# Substitutions in a minibinder for a HIRAN domain-containing protein

The target was a HIRAN domain-containing protein from Microbacteriaceae.

Target sequence: MWPFKRRRAASSVPVGAVDLRGLESTRVRVKGTAHYVAQELRESMGGPVYVLRREPGNPHDGWALAVWWGEQRVGYVSAAKAAALSPLLDRVGDTFVVSGMGAYTNSTRLWVDLPKVPALRAFVGSRSVGGSSTF

Starting minibinder: EPEYSEESFEELDDKMPELRKAARKKSPKTEEEVRAIIAEVFGREPSYDQMYAFYQIVKKILA

A model of the two together, with the target as the first chain:
């Protein structure tokens, strides 16, 4: 029961982050959370907003797309979704804001709303051309 | 209705180790060769989204 504490809606977005929350999306599970979320923090981990960070230097996957909640990496987007989204995301930035769901109803699973590929393609195409279109 | 499907990406993820192994072995150079790898592993033709995502992965593997 948490009647007294109204969490301030996080209105702040990391400086330079691209907000994707308006795009048509699907909710997917964050992968690898068991490696990044300490067991004593599981019930307090996650919330309605996450940050995606590109890791182009990741030695295991050059398309890696890390999921962060606050100052903590909580996992990654799956390899297939990352490969579909990251080439498009790279055209508009390296840090992104998405909606999602934290641990709730006795689940330690964390969820993020990832834009569908067609919606992201349209979003990238509508922004001013400052980057390369070599792909 | 669009060809987009979340199940298409889950299928790729389920078979990703096998797909990566095949790409390293065969070193595909064309979209058609990449499609053939996916089709062989799945036993059927891949969707556009599966082809697109795995093609990006192949480019990183062989770079």
């Amino acid at each position: 029961m948490w009647p007294f504490k109204r969490r301030r809606a996080a209105s702040s977005v990391p400086v330079g982050a691209v907000d994707l929350r308006g795009l048509e999306s699907t909710r997917v599970r964050v992968k690898g959370t068991a490696h990044y979320v300490a067991q004593e923090l599981r019930e307090s981990m996650g919330g309605p907003v996450y940050v995606l960070r590109r890791e182009p230097g990741n030695p295991h996957d050059g398309w890696a797309l890390a999921v962060w909640w606050g100052e903590q990496r909580v996992g990654y987007v799956s390899a297939a979704k990352a490969a579909a989204l990251s080439p498009l995301l790279d055209r508009v930035g390296d840090t992104f804001v998405v909606s999602g769901m934290g641990a709730y109803t006795n689940s330690t699973r964390l969820w993020v709303d990832l834009p569908k590929v067609p919606a992201l393609r349209a979003f990238v195409g509508s922004r001013s051309v400052g980057g390369s279109s070599t792909f | 209705e669009p060809e987009y499907s979340e199940e298409s990406f889950e299928e790729l993820d389920d078979k990703m180790p096998e797909l990566r192994k095949a790409a390293r072995k065969k070193s595909p150079k064309t979209e058609e060769e990449v499609r053939a790898i996916i089709a062989e592993v799945f036993g059927r033709e891949p969707s556009y989204d599966q082809m697109y995502a795995f093609y990006q992965i192949v480019k990183k593997i062989l770079a």

Nothing was tested at the bench, so all structures and effects on binding described here are a model's predictions.

## Helices 1 and 3 at the target surface

Round 1 made the substitution D13H in the binder's helix 1, and the variant came out far behind the starting design in the prediction. D13 had hydrogen-bonded to target S78 and the backbone of A79 and A80, and packed against A80. With histidine, the binder could not be placed reliably. Target A79 and A80 lie at the start of a helix, where exposed backbone NH groups welcome a small, negatively charged acceptor. A bulky, mostly neutral ring was probably a poor replacement.

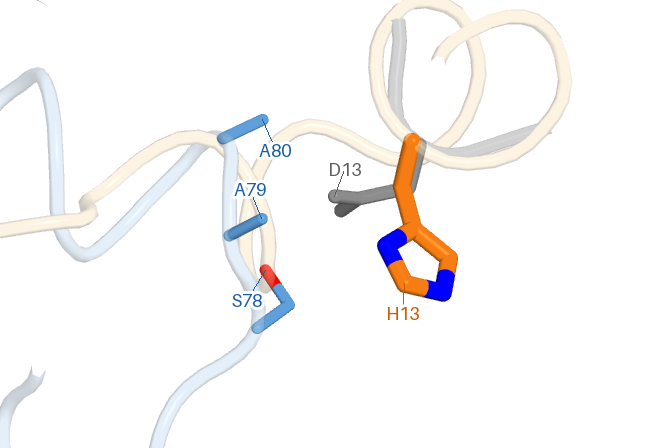
D13H laid onto the earlier design's pose near target S78, A79 and A80, with the old side chain gray, the new one orange and target residues blue. These views use one predicted model apiece and draw its polar contacts as dashes; the text counts only contacts that most of the models share.

Round 2 tried Y52T in helix 3, for a large predicted loss. The binder's Y52 had rested on target A84 and hydrogen-bonded to its backbone, whereas the variant had no dependable pose. Threonine also carries a hydroxyl, but likely held it too close to the binder's backbone to reach the same partner.

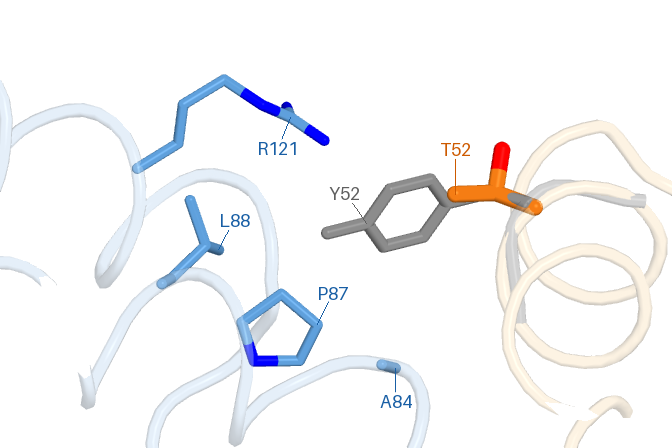
Y52T with target A84, P87, L88 and R121.

In round 3, R20K in helix 1 ranked far lower. R20 had only grazed target D61 and A79, yet lysine left the complex without a settled arrangement. The charge was unchanged, so arginine's reach or broad guanidinium group may have mattered, though such faint contacts did not explain so large an effect.

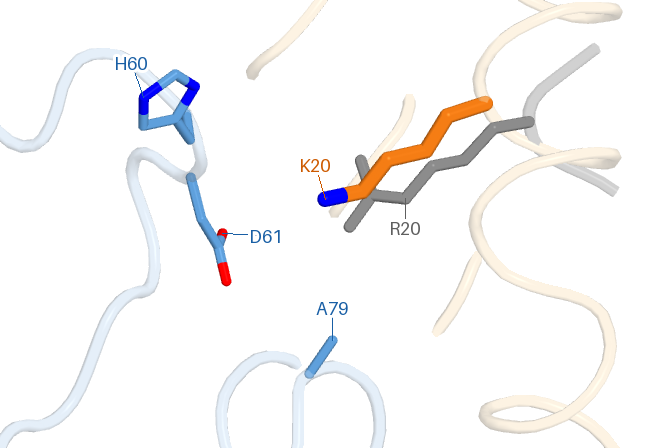
R20K with target H60, D61 and A79.

Round 4 introduced Y52M, which was expected to be a much weaker binder. Tyrosine's packing and hydrogen bond at target A84 again gave way to an uncertain pose. Methionine is long and hydrophobic but cannot donate a side-chain hydrogen bond, suggesting that nonpolar bulk alone was insufficient.

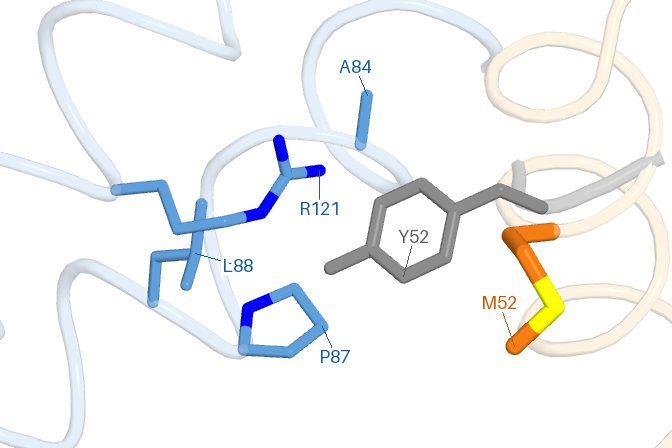
Y52M with target A84, P87, L88 and R121.

## The margins of the interface

Round 5 reversed a charge in helix 1 with K25E and gave a predicted gain. Neither residue made lasting contact with the target. Elsewhere, the binder's Y4 lost its hydrogen bond to target K81 and its packing on K116. These changes did not account for the gain, which might have reflected overall charge or an effect within the binder. K25E was carried forward in the running best.

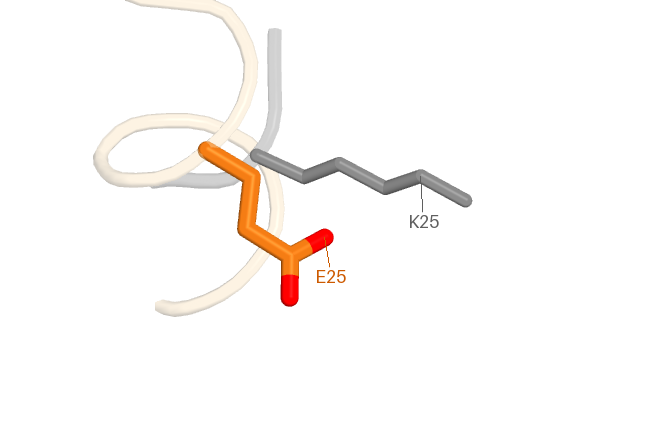
K25E, with no target residue near enough to draw.

E1Q, at the tip of the binder's N-terminal loop, came out ahead in the prediction in round 6. Position 1 had no consistent target partner with or without its negative charge. However, binder Y4 regained its packing on target K116, binder E6 packed on K81, and binder A53 met A84. Any benefit was presumably indirect, perhaps through a shift in how the binder sat. E1Q joined K25E in the running best.

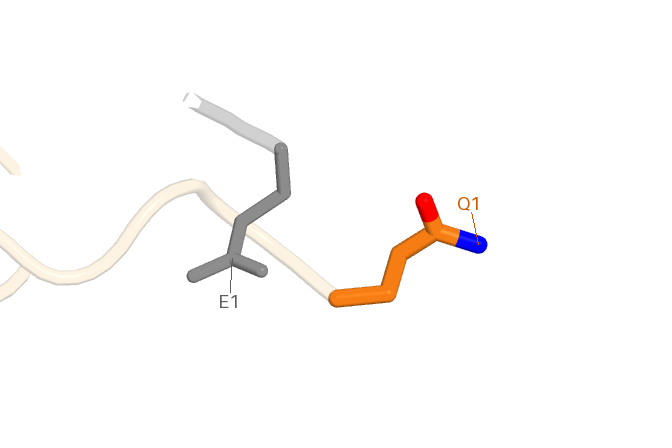
E1Q with the old binder laid onto the new pose and no target residue close enough to show.

## The patch around target A80 and A84

Round 7 tested Y52F, and it ranked far below the running best. Y52 had been packing against target A84 and F135 and still bonded to the A84 backbone. Phenylalanine kept the ring and removed only the hydroxyl, yet no trustworthy pose remained. This pointed to a hydroxyl held at the end of a long side chain as the important feature, something threonine and methionine had also lacked.

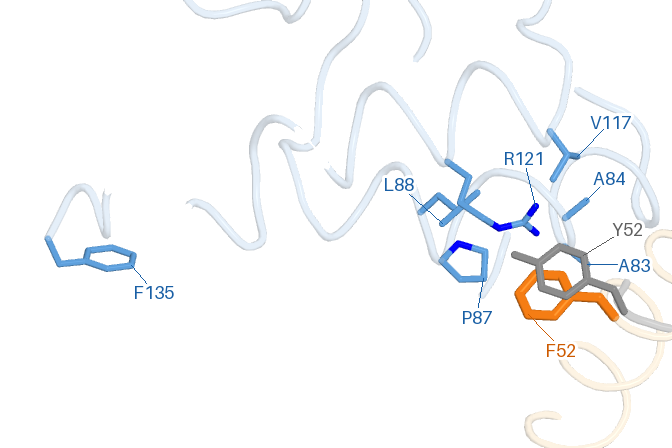
Y52F with target A83, A84, P87, L88, V117, R121 and F135.

With D13I in round 8 came a large predicted loss. Aspartate had bonded to target S78 and the backbone of A79 and A80, while the isoleucine variant could not be positioned with any certainty. A hydrocarbon side chain accepts no hydrogen bonds, so it would probably have covered these polar groups without satisfying them.

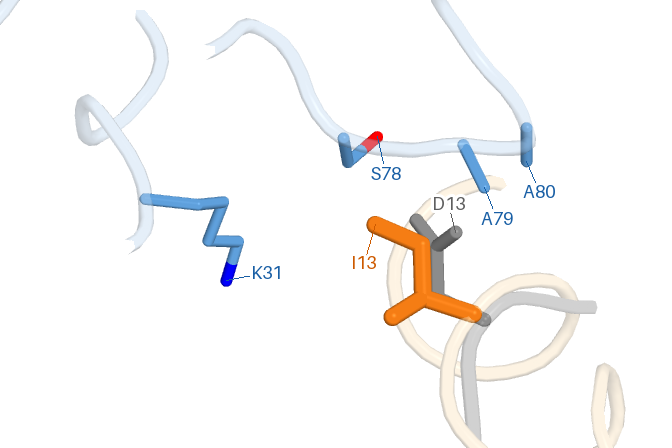
D13I laid onto the earlier design's pose, with target K31, S78, A79 and A80.

Round 9 removed a side chain altogether with Y52G, which fell far behind in the prediction. No reliable pose replaced the one in which tyrosine had touched target A84 and F135. Like the other replacements here, glycine could not supply tyrosine's hydrogen bond, and it may also have loosened helix 3.

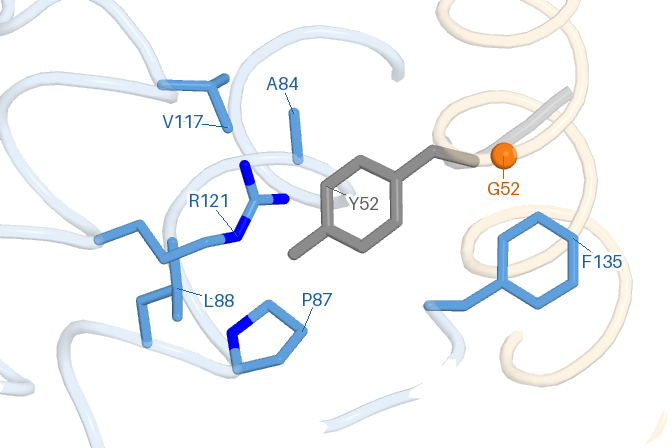
Y52G laid onto the earlier design's pose, with target A84, P87, L88, V117, R121 and F135.

Round 10 changed the next residue of helix 3 with A53I, and the result was expected to be a stronger binder. Alanine had reached only target A84, but isoleucine packed on both A80 and A84. These small residues, a helical turn apart, leave room for a larger hydrophobic partner, and covering them plausibly produced the gain.

The substitution also cost some contacts. Binder Y4 no longer packed on target K116, binder E6 no longer packed on K81, and binder Y52 lost its hydrogen bond to A84. That bond had seemed important in earlier designs but was apparently dispensable with isoleucine next door. A53I was kept alongside E1Q and K25E.

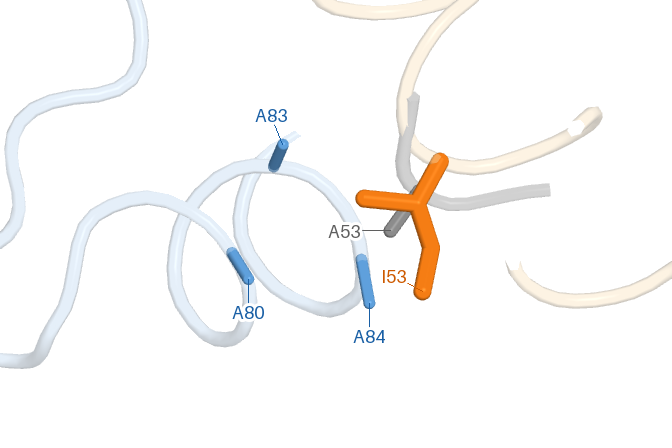
A53I with target A80, A83 and A84.

## Helix 1 and the N-terminal loop

In round 11, D14N ranked about level with the running best and was not adopted. Neither aspartate nor asparagine engaged the target steadily at this helix 1 position. Although it adjoined the sensitive D13, successive residues in a helix point in different directions, which probably explained why its charge mattered so little.

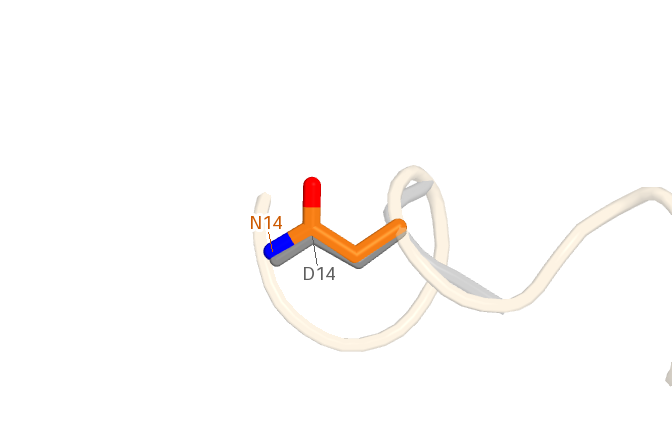
D14N, with no target residue within drawing range.

P17D, also in helix 1, brought a large predicted loss in round 12. Proline had made no regular contact with the target, so lost contacts could not explain why the aspartate variant lacked a reliable pose. Proline may have shaped the helix between binder M16 and R20, or the new negative charge may have been unwelcome.

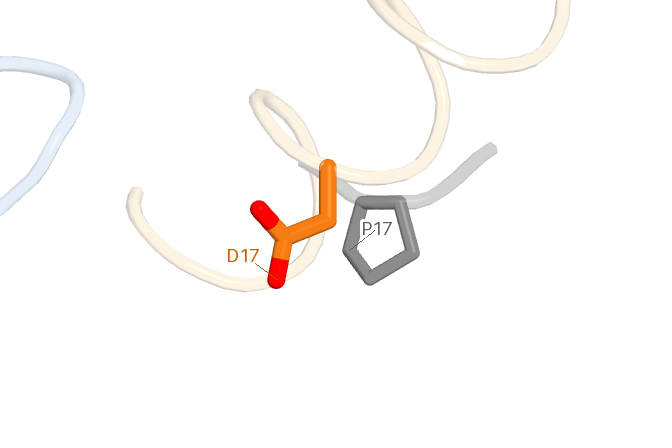
P17D laid onto the earlier design's pose, with no target residue near enough to appear.

Round 13 reversed a charge near the start of helix 1 with E6K, and the design ranked lower. Glutamate had packed on target T26 and formed a salt bridge with K81. Lysine held neither contact, as might be expected of a positive side chain facing another. The binder's E3 took over the salt bridge, packed on target K116 and bonded to the V117 backbone, but this apparently did not make up the difference.

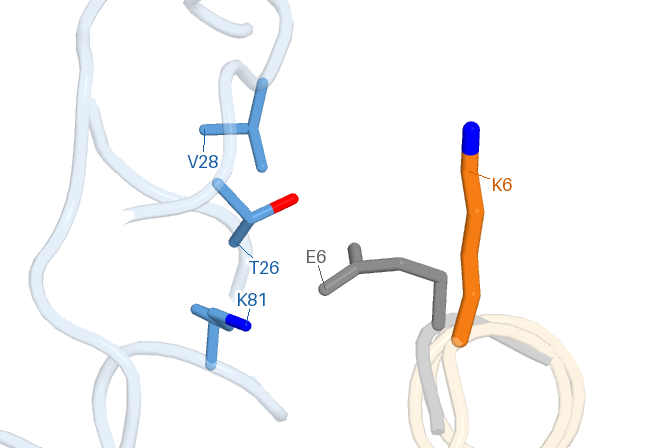
E6K with target T26, V28 and K81.

Round 14 placed E3Y in the N-terminal loop, and it came out behind in the prediction. Glutamate had just brushed target P118, and tyrosine found no stable partner. So small a contact change explained little, although removing a negative charge near target K81 and K116 may have contributed.

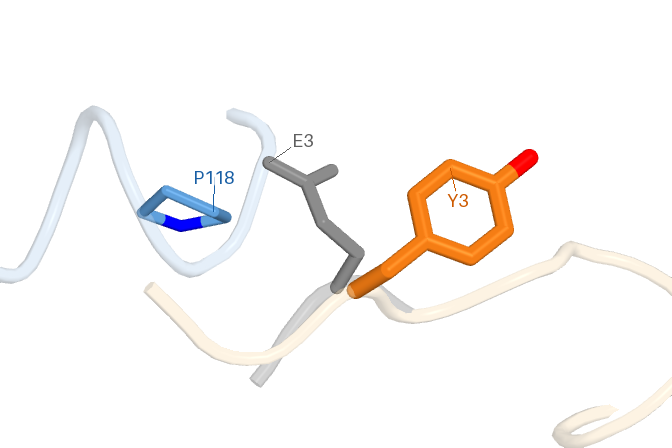
E3Y with target P118.

## The target surface from W63 to V117

D13Q, in round 15, was expected to bind far more weakly than the running best. Aspartate's hydrogen bonds to target S78, A79 and A80 gave way to another unresolved pose. Glutamine can accept hydrogen bonds, but it is longer and uncharged. Taken with histidine and isoleucine, it suggested that the site needed aspartate's short reach, its charge, or both.

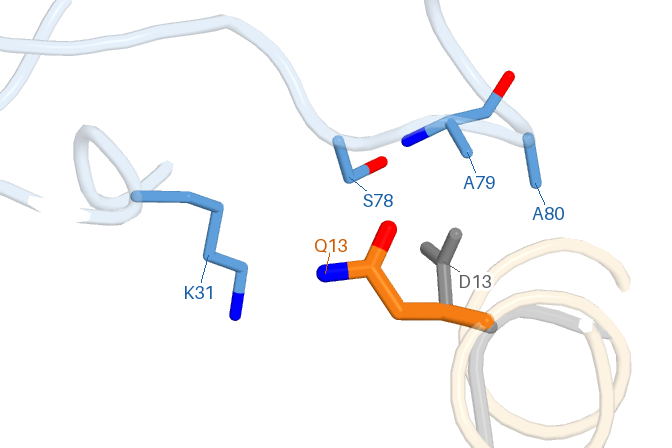
D13Q laid onto the earlier design's pose, with target K31, S78, A79 and A80.

Round 16 tried M16Y in helix 1, and the predicted loss was large. Methionine had lain against target A79 and A80, and with tyrosine the binder had no well-defined placement. A flexible chain can mold itself to a shallow surface, whereas a broad, rigid ring may have crowded it.

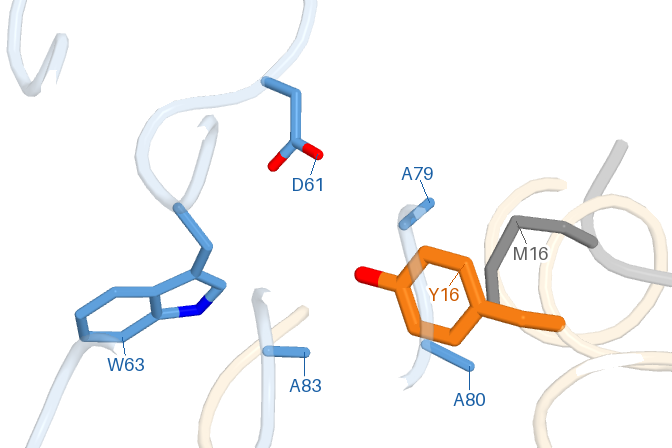
M16Y with target D61, W63, A79, A80 and A83.

Shortening a helix 3 side chain with Q56N in round 17 left the prediction essentially unchanged. Both residues hydrogen-bonded to target W63 through their own backbone. Asparagine gave up glutamine's packing on W63 but bonded to the backbone of target A83 and packed on P87. The exchange seemed to balance out, and Q56 was retained.

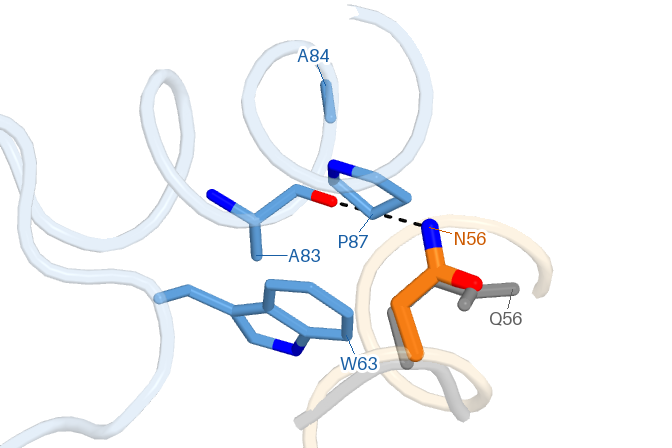
Q56N with target W63, A83, A84 and P87.

In round 18, Y4D in the N-terminal loop ranked lower than the running best. Tyrosine had packed against target V117, while aspartate made no persistent contact. A short, charged side chain was probably ill suited to covering that nonpolar residue.

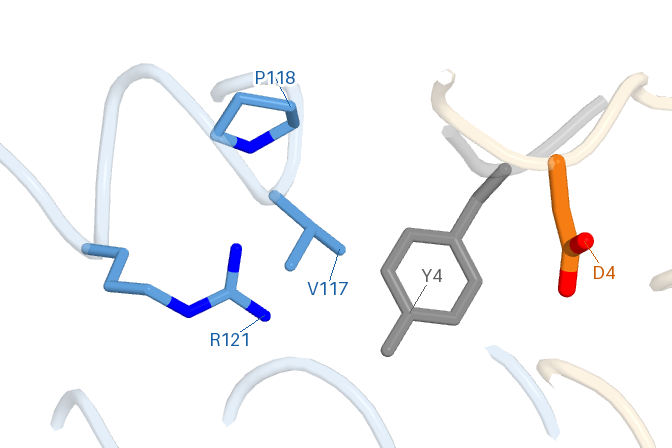
Y4D with target V117, P118 and R121.

## The interface as a whole

The best design overall was the one from round 10, carrying E1Q, K25E and A53I. It came out far ahead of the starting design in the prediction, and its interface was modelled with confidence.

Final minibinder: QPEYSEESFEELDDKMPELRKAAREKSPKTEEEVRAIIAEVFGREPSYDQMYIFYQIVKKILA

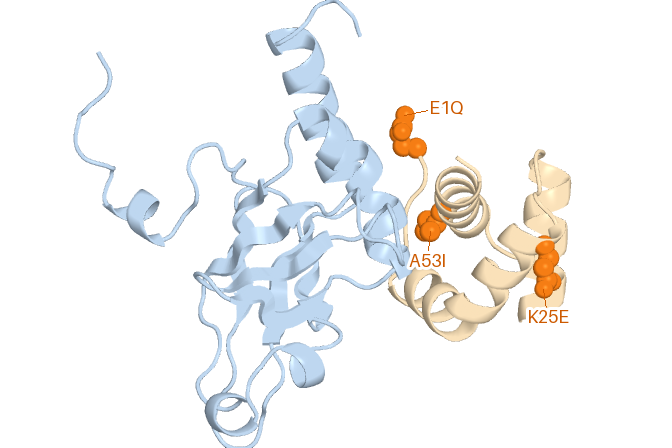
The whole final complex, with the target pale blue, the binder pale orange and side chains that differ from the start shown as orange spheres.

The predictions favored a binder that covered the target's alanine-rich helix with hydrophobic side chains and met its start with an aspartate. Binder D13 supplied that polar anchor at target S78, A79 and A80. Around it, binder F9, L12, M16, I53 and I57 covered the surface formed by target A79, A80, A83 and A84. Isoleucine was preferred to alanine at position 53, and methionine to tyrosine at 16. The roles of F9, L12 and I57 rested on modelled contacts alone, since they were never varied.

At the edges, the predictions favored an acidic residue at binder position 6 facing target K81, and tyrosine at 4 against V117. Arginine was preferred at 20, where it formed a salt bridge with target D61 in the final design. Binder Q56 and K60 lay against target W63, and either amide side chain served at 56.

The changes to avoid, by prediction, were larger or uncharged residues at 13, a bulky ring at 16, lysine at 6 or 20, and aspartate at 4. Binder E3, P17 and Y52 were also best left alone, although none held a steady target contact in the final design and Y52 was varied only before A53I. Away from the interface, Q1 and E25 were favored for reasons the structures did not settle.